# A nanobody at the surface of KhpA

An alanine ends the target chain, and the starting nanobody reaches it with all three of its binding loops, CDR1, CDR2 and CDR3. The target is the RNA-binding protein KhpA from the Microgenomates group. All structures and binding effects here are computed, so experiments might show something different.

Target sequence: MKEFINYLVSLIVDNPQDVEVSERILDEKSIQYIISANEKDIGKIIGKGGKIIQAIRNIVKVLAVKHDKQVRIEVA

Starting binder: QLQLVESGGGLVQAGGSMRLSCAASRNDDIAYMGWHRQAPGKQRELVAKIVGDFIKYADSVKGRFTISRDNTKNTVYLQMNSLKVEDTAVYYCAARLYDSATMYWGQGTQVTVSS

Here is the predicted structure of the unmutated complex.
Amino acid sequence: MKEFINYLVSLIVDNPQDVEVSERILDEKSIQYIISANEKDIGKIIGKGGKIIQAIRNIVKVLAVKHDKQVRIEVA
Amino acid sequence: QLQLVESGGGLVQAGGSMRLSCAASRNDDIAYMGWHRQAPGKQRELVAKIVGDFIKYADSVKGRFTISRDNTKNTVYLQMNSLKVEDTAVYYCAARLYDSATMYWGQGTQVTVSS
């Protein structure tokens, strides 16, 4: 899922070389992802009213349920 | 509206230490807090940022500076050790609300490192 998130975010931003996705395993079923990118690209990742980041969360959660995982996604 | 108040700047000898603090107004939705700096004649640059447990530092300060956050007080700290003359800058606190692209800035605090 880390690579998938990185791919999606890299397509959205102007500075894909600055995209970094951190993965932290919280326990057997819980994973946290933190998206870091160029400061000027953060607005594109979040989107108006948070709609873009929420869409990313929804897609990743579908995959997480298939693998019996819970995910948290935050933008840094 | 989010207000940020920096404190702790001033004059310090090279090799010394200094701690900056930044208190946010009462707002529980703060996702991001960080420090940026602007040296004379240079662009403002990221020094350190923190979101939850995620921390990132600029390469120039890694190993010398430590960012920490007290979520109960909505306060972020920057512990600066082994200070160098090139660390002389105005240091700005920055914050962003959860799922918002809007960055809020403090007024800045001067840090001057003398040889």
């Amino acid at each position: 899922m880390k690579e998938f998130i990185n791919y999606l975010v890299s397509l959205i931003v102007d500075n894909p070389q600055d995209v970094e996705v951190s993965e932290r395993i919280l326990d057997e079923k819980s994973i946290q992802y933190i998206i870091s990118a160029n400061e000027k690209d953060i607005g594109k990742i979040i989107g108006k009213g948070g709609k873009i980041i929420q869409a990313i969360r929804n897609i990743v959660k579908v995959l997480a349920v298939k693998h019996d995982k819970q995910v948290r996604i935050e933008v840094a | 509206q989010l207000q940020l108040v920096e404190s702790g700047g001033g004059l310090v000898q090279a090799g010394g230490s200094m701690r900056l603090s930044c208190a946010a107004s009462r707002n529980d939705d703060i996702a991001y807090m960080g420090w940026h700096r602007q040296a004379p004649g240079k662009q403002r640059e990221l020094v350190a940022k923190i979101v939850g447990d995620f921390i990132k530092y600029a390469d120039s300060v890694k190993g010398r500076f430590t960012i920490s956050r007290d979520n109960t007080k909505n306060t972020v700290y920057l512990q600066m050790n082994s200070l160098k003359v090139e660390d002389t800058a105005v240091y700005y606190c920055a914050a962003r609300l959860y799922d918002s692209a809007t960055m809020y800035w403090g007024q800045g605090t001067q840090v001057t490192v003398s040889s």

Numbering is sequential along each chain, with no antibody scheme. Each mutant is made from the best binder so far, the incumbent, and compared with it.

## CDR2 on the strands, CDR3 by the helices

Q: Is K56Q predicted to be enhancing, neutral or detrimental for affinity?

A: Neutral. Binder Lys56 forms a salt bridge with target Glu20, whereas glutamine finds no lasting partner. The bridge appears dispensable, and the incumbent stays.

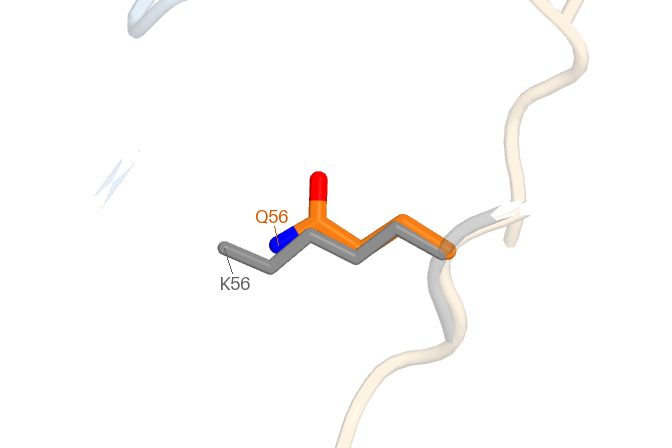
K56Q, with the old binder overlaid on the new pose: old side chain gray, new orange, and no target residue (otherwise blue) near enough to draw. Here and below, any dashes link polar atoms that lie close in one sampled model; some don't hold up in repeat predictions, and the text doesn't count them.

Q: Is the G52S mutant modelled as tighter or looser than the incumbent?

A: Tighter. Binder Gly52 has no stable contact, but serine hydrogen-bonds to target Gln32, and binder Val51 now rests against target Glu74. These gains may outweigh a lost bond from binder Arg96 to the target Ala76 backbone. G52S is carried forward.

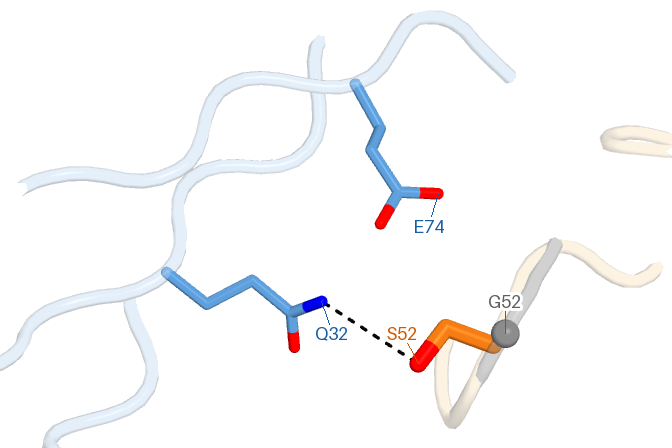
G52S with target Gln32 and Glu74.

Q: Evaluate A101L: is a better, worse or equivalent binder expected?

A: Worse. Binder Ala101 grazes target Gly43 and Ile46, while leucine packs against Ile46 and Gly50. Despite some new packing elsewhere, CDR2 loses contacts with target Glu20, Ser22 and Ser36, suggesting that leucine shifts the binder.

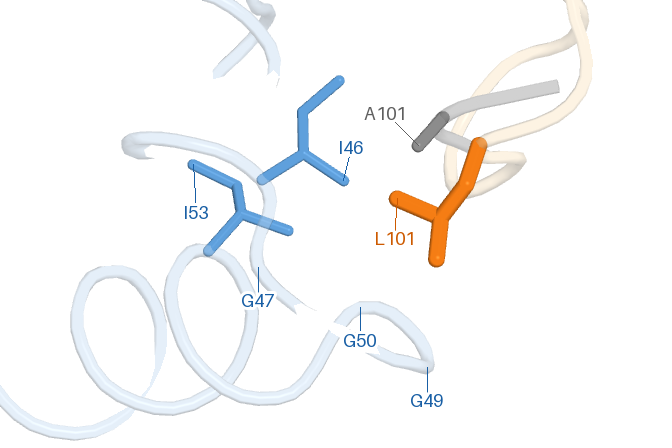
A101L, old binder overlaid on the new pose, with target Ile46, Gly50 and Ile53.

Q: Classify the predicted effect of D53W: enhancing, neutral or detrimental?

A: Enhancing. Binder Asp53 contacts only target Arg24, through packing and a salt bridge. Tryptophan gives up the charge but spreads across target Ser22, Glu23, Arg24, Gln32 and Ile34, hydrogen-bonding to Gln32. Its broad ring probably suits this face of the strands. D53W joins the incumbent.

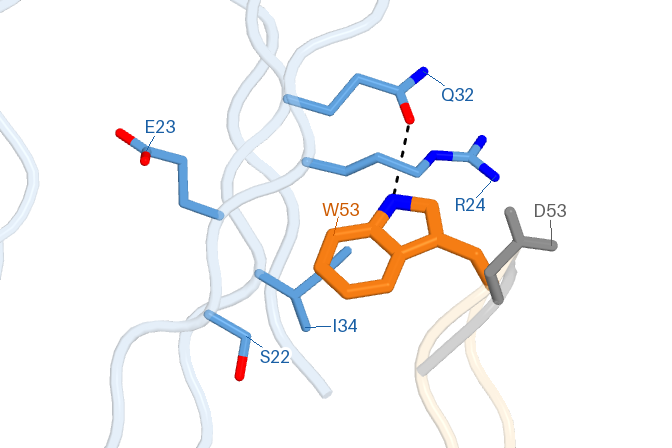
D53W with target Ser22, Glu23, Arg24, Gln32 and Ile34.

Q: Does W53N tighten or loosen computed binding?

A: It loosens it. Asparagine touches and hydrogen-bonds to target Arg24 alone, apparently too little to replace tryptophan's wide coverage.

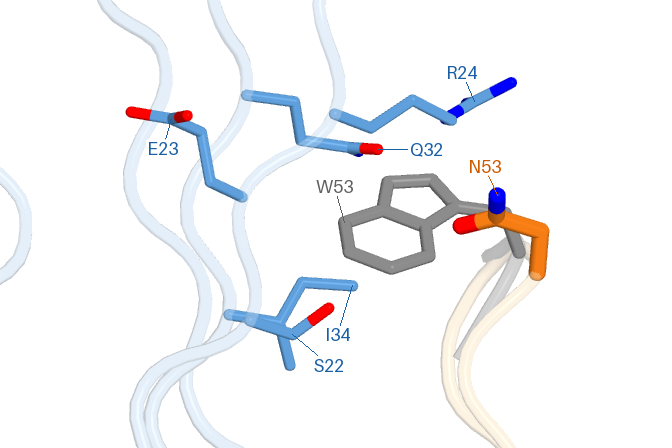
W53N with target Arg24, Gln32 and Ile34.

Q: Is R96K predicted to bind better, worse or equally well?

A: Far worse. Binder Arg96 hydrogen-bonds to the backbone of target Ala76. The lysine mutant cannot be placed reliably, so its contacts are unknown. Since the charge is retained, arginine's reach and forked hydrogen-bonding group may be what matters.

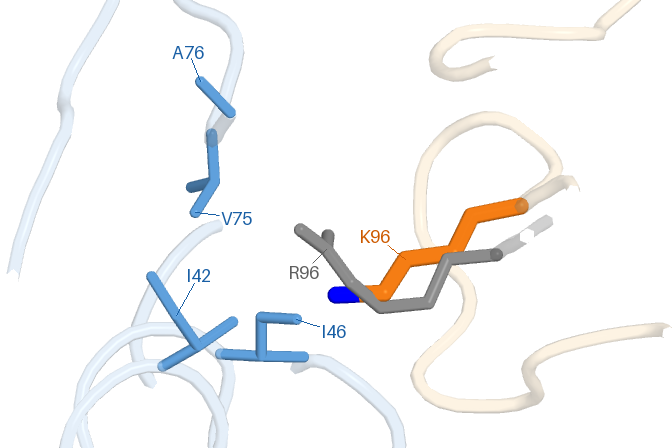
R96K with target Ile42, Ile46, Val75 and Ala76.

## The strand face and the chain's tip

Q: Is F54Y enhancing, neutral or detrimental for modelled affinity?

A: Neutral. Both rings lie against target Ser22, Ile34, Ser36 and Ala76. Tyrosine adds a hydrogen bond to target Glu20, which may only repay the cost of taking its hydroxyl out of water. The binder keeps Phe54.

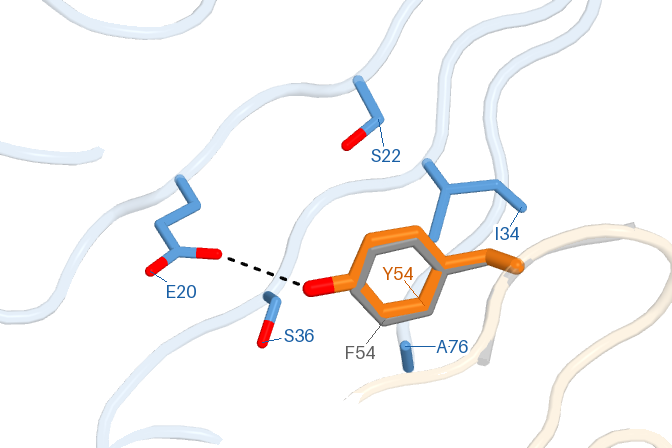
F54Y with target Glu20, Ser22, Ile34, Ser36 and Ala76.

Q: Is the W53H mutant expected to be tighter or looser?

A: Looser. Histidine packs and hydrogen-bonds only at target Arg24. Its binder neighbours Ser52 and Phe54 gain contacts, but a small aromatic ring seems unable to stand in for tryptophan.

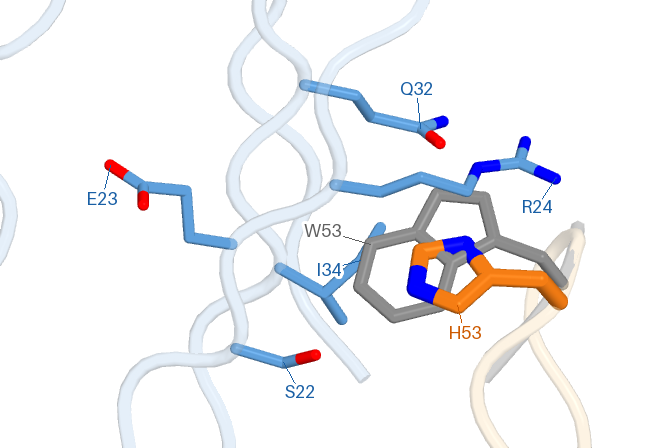
W53H with target Arg24, Gln32 and Ile34.

Q: Evaluate K49W: better, worse or equivalent in predicted binding?

A: Far worse. In this incumbent, binder Lys49 hydrogen-bonds to target Ser36 and the Ala76 backbone, and pairs with Glu39. Tryptophan retains only the packing against Ala76, while binder Phe54 loses its hold on target Ser36 and Ala76. The bulky ring plausibly crowds its neighbour out.

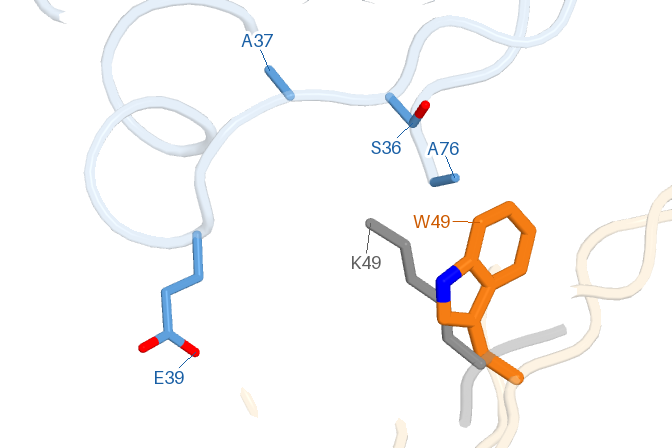
K49W with target Ser36, Glu39 and Ala76.

## The helices and the charged patch

Q: Classify the computed effect of A101Y: enhancing, neutral or detrimental?

A: Neutral. Tyrosine turns alanine's light touch into packing against target Gly43, Ile46, Gly47 and Lys48. The contacts do not explain why this earns nothing, but size alone is evidently not leucine's problem. The binder keeps Ala101.

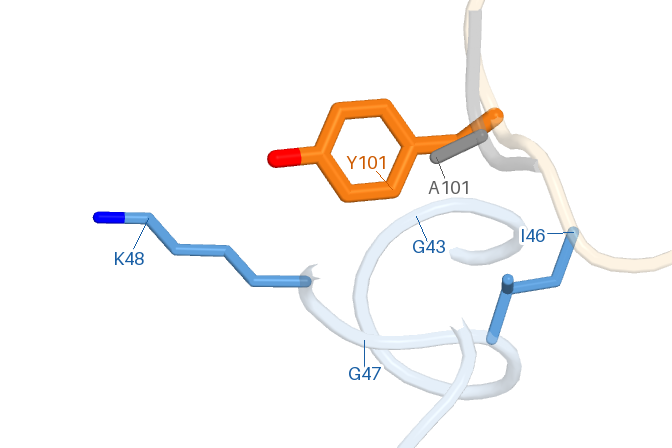
A101Y with target Gly43, Ile46, Gly47 and Lys48.

Q: Relative to the incumbent, is Y98R modelled as tighter or looser?

A: Tighter. Binder Tyr98 hydrogen-bonds to target Arg57 and leans on Glu74. Arginine drops that bond, keeps the packing and forms a salt bridge with Glu74, which presumably outweighs repulsion from target Arg57 and Arg72. Y98R is carried forward.

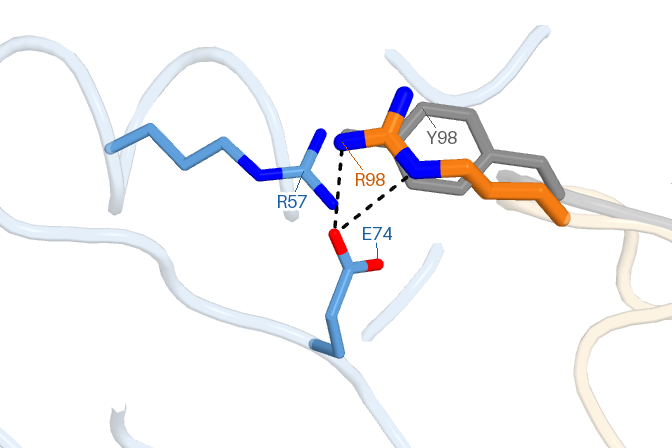
Y98R with target Arg57 and Glu74.

Q: Is S52E expected to give a better, worse or equivalent binder?

A: Equivalent. Binder Ser52 now only brushes target Ile34. Glutamate hydrogen-bonds to target Gln32 and pairs with Arg72, but it also sits near the target's negative Glu74, so attraction and repulsion may cancel. Serine stays.

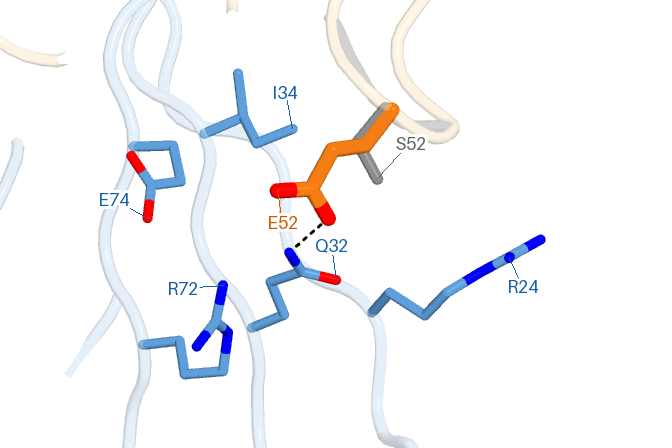
S52E with target Gln32, Ile34, Arg72 and Glu74.

## Along CDR2

Q: Is W53E enhancing, neutral or detrimental for predicted affinity?

A: Detrimental. Glutamate packs and forms a salt bridge with target Arg24 but leaves the rest of tryptophan's patch uncovered. As with aspartate, charge pairing appears to be worth less than broad packing.

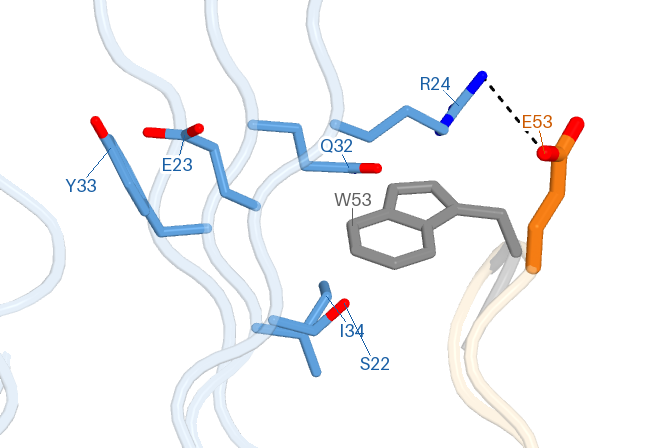
W53E with target Arg24, Gln32 and Ile34.

Q: Is the W53Q mutant computed to be tighter or looser?

A: Looser. Glutamine is longer than asparagine, yet it too shrinks tryptophan's footprint to packing and a hydrogen bond at target Arg24.

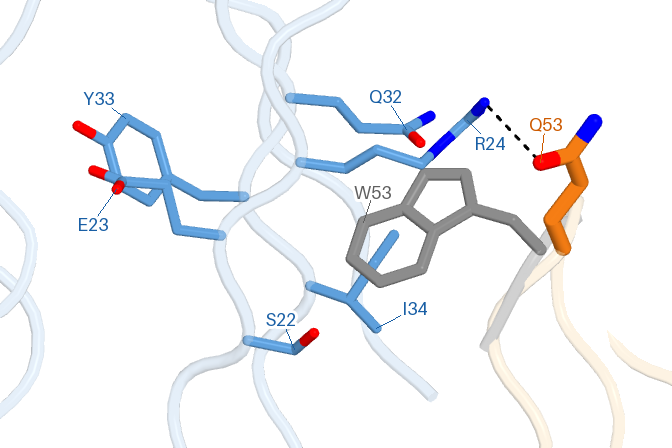
W53Q with target Arg24, Gln32 and Ile34.

Q: Evaluate K56R: is predicted binding better, worse or equivalent?

A: Equivalent. Arginine preserves lysine's salt bridge with target Glu20. Binder Lys49 lets go of target Ala76 at no evident cost, and the incumbent stays.

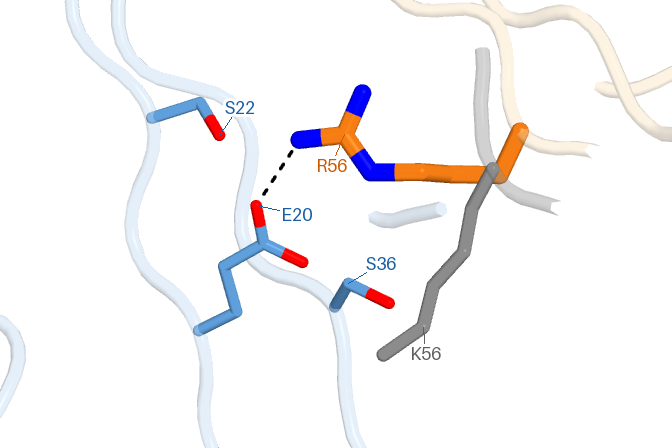
K56R with target Glu20, Ser22 and Ser36.

Q: Classify the modelled effect of K49L: enhancing, neutral or detrimental?

A: Neutral. Leucine loses lysine's hydrogen bonds to target Ser36 and Ala76 and only skims the latter. The bridge from binder Lys56 to target Glu20 also goes, while binder Arg96 gains a bond to the target Val75 backbone. Lysine stays, but its bonds seem optional, which points to bulk as the trouble with K49W.

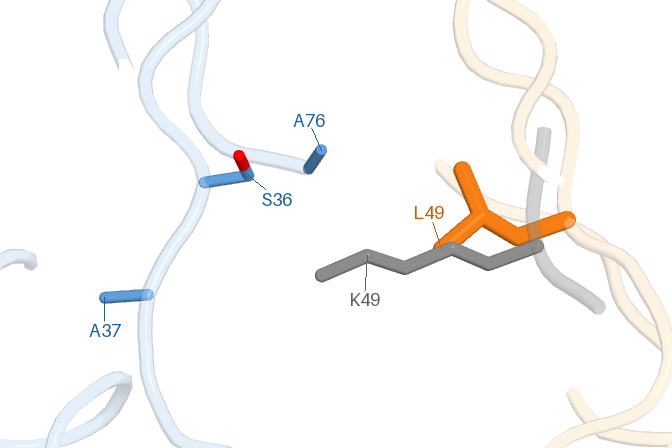
K49L with target Ser36, Ala37 and Ala76.

Q: Is V51T predicted to bind more tightly or more loosely?

A: Far more loosely. Threonine, like valine, sits against target Ala76. However, binder Tyr32 loses its packing there, and binder Lys49 loses its bonds to target Ser36 and Ala76. New packing by binder Trp53 and Arg96 does not compensate. A hydroxyl in place of a methyl may unsettle this largely nonpolar cluster.

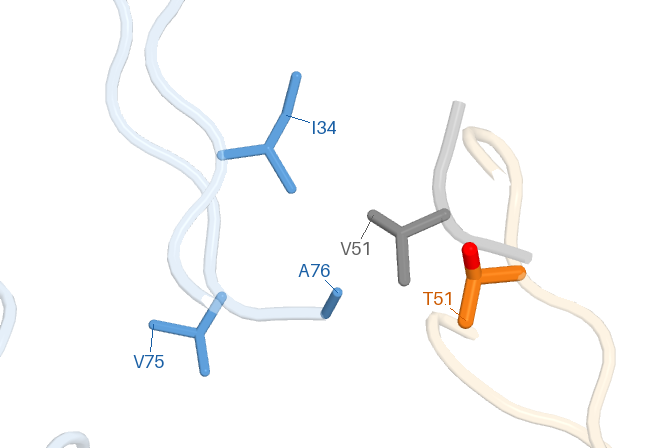
V51T with target Ile34, Val75 and Ala76.

Q: Evaluate W53D: is a better, worse or equivalent binder expected?

A: Worse. Restoring aspartate reduces tryptophan's contacts to packing against target Arg24, this time without a salt bridge. Binder Arg96 also loses its bond to target Ala76. Lost coverage is again the likely cause.

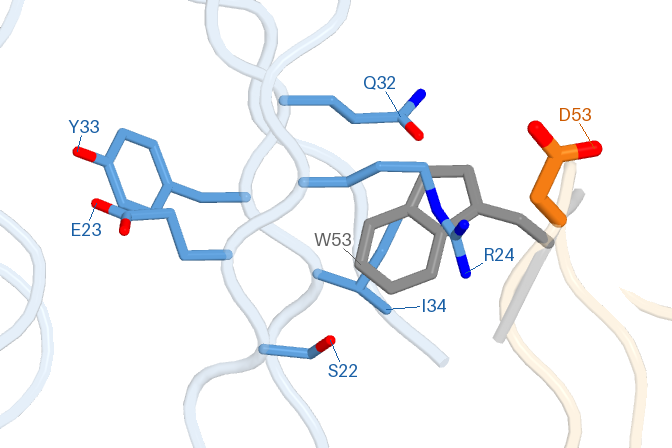
W53D with target Arg24, Gln32 and Ile34.

## The whole interface

The best design carries G52S+D53W+Y98R and is predicted to bind far better than the start, in a confidently modelled complex.

Final binder: QLQLVESGGGLVQAGGSMRLSCAASRNDDIAYMGWHRQAPGKQRELVAKIVSWFIKYADSVKGRFTISRDNTKNTVYLQMNSLKVEDTAVYYCAARLRDSATMYWGQGTQVTVSS

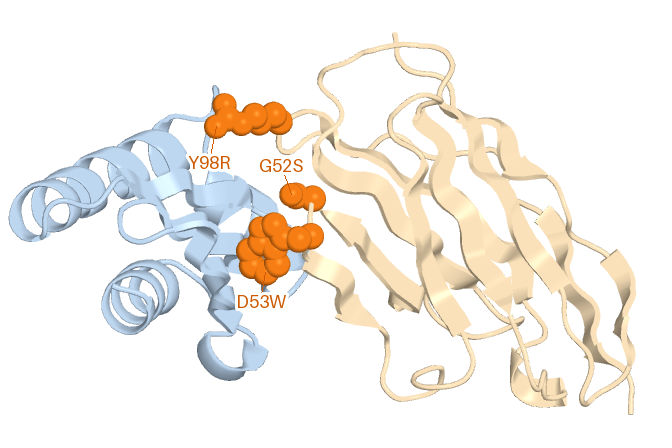
The final complex, target pale blue and binder pale orange, with side chains that differ from the start as orange spheres.

On the target's strands, the predictions favor broad aromatic packing: tryptophan at binder position 53, with phenylalanine or tyrosine at 54. Around target Ala76, they favor nonpolar valine at binder position 51 and arginine at 96 to reach the backbone. Arginine at binder position 98 suits target Glu74, and serine is preferred to glycine at 52, where glutamate does about as well.

Binder positions 49, 56 and 101 allow some freedom, although no edit tried there improves predicted binding. The predictions argue against smaller polar or acidic residues at 53 and leucine at 101, and most strongly against tryptophan at 49, threonine at 51 and lysine at 96. Near the target's terminal alanine, even an edit that preserves shape or charge can carry a large predicted cost.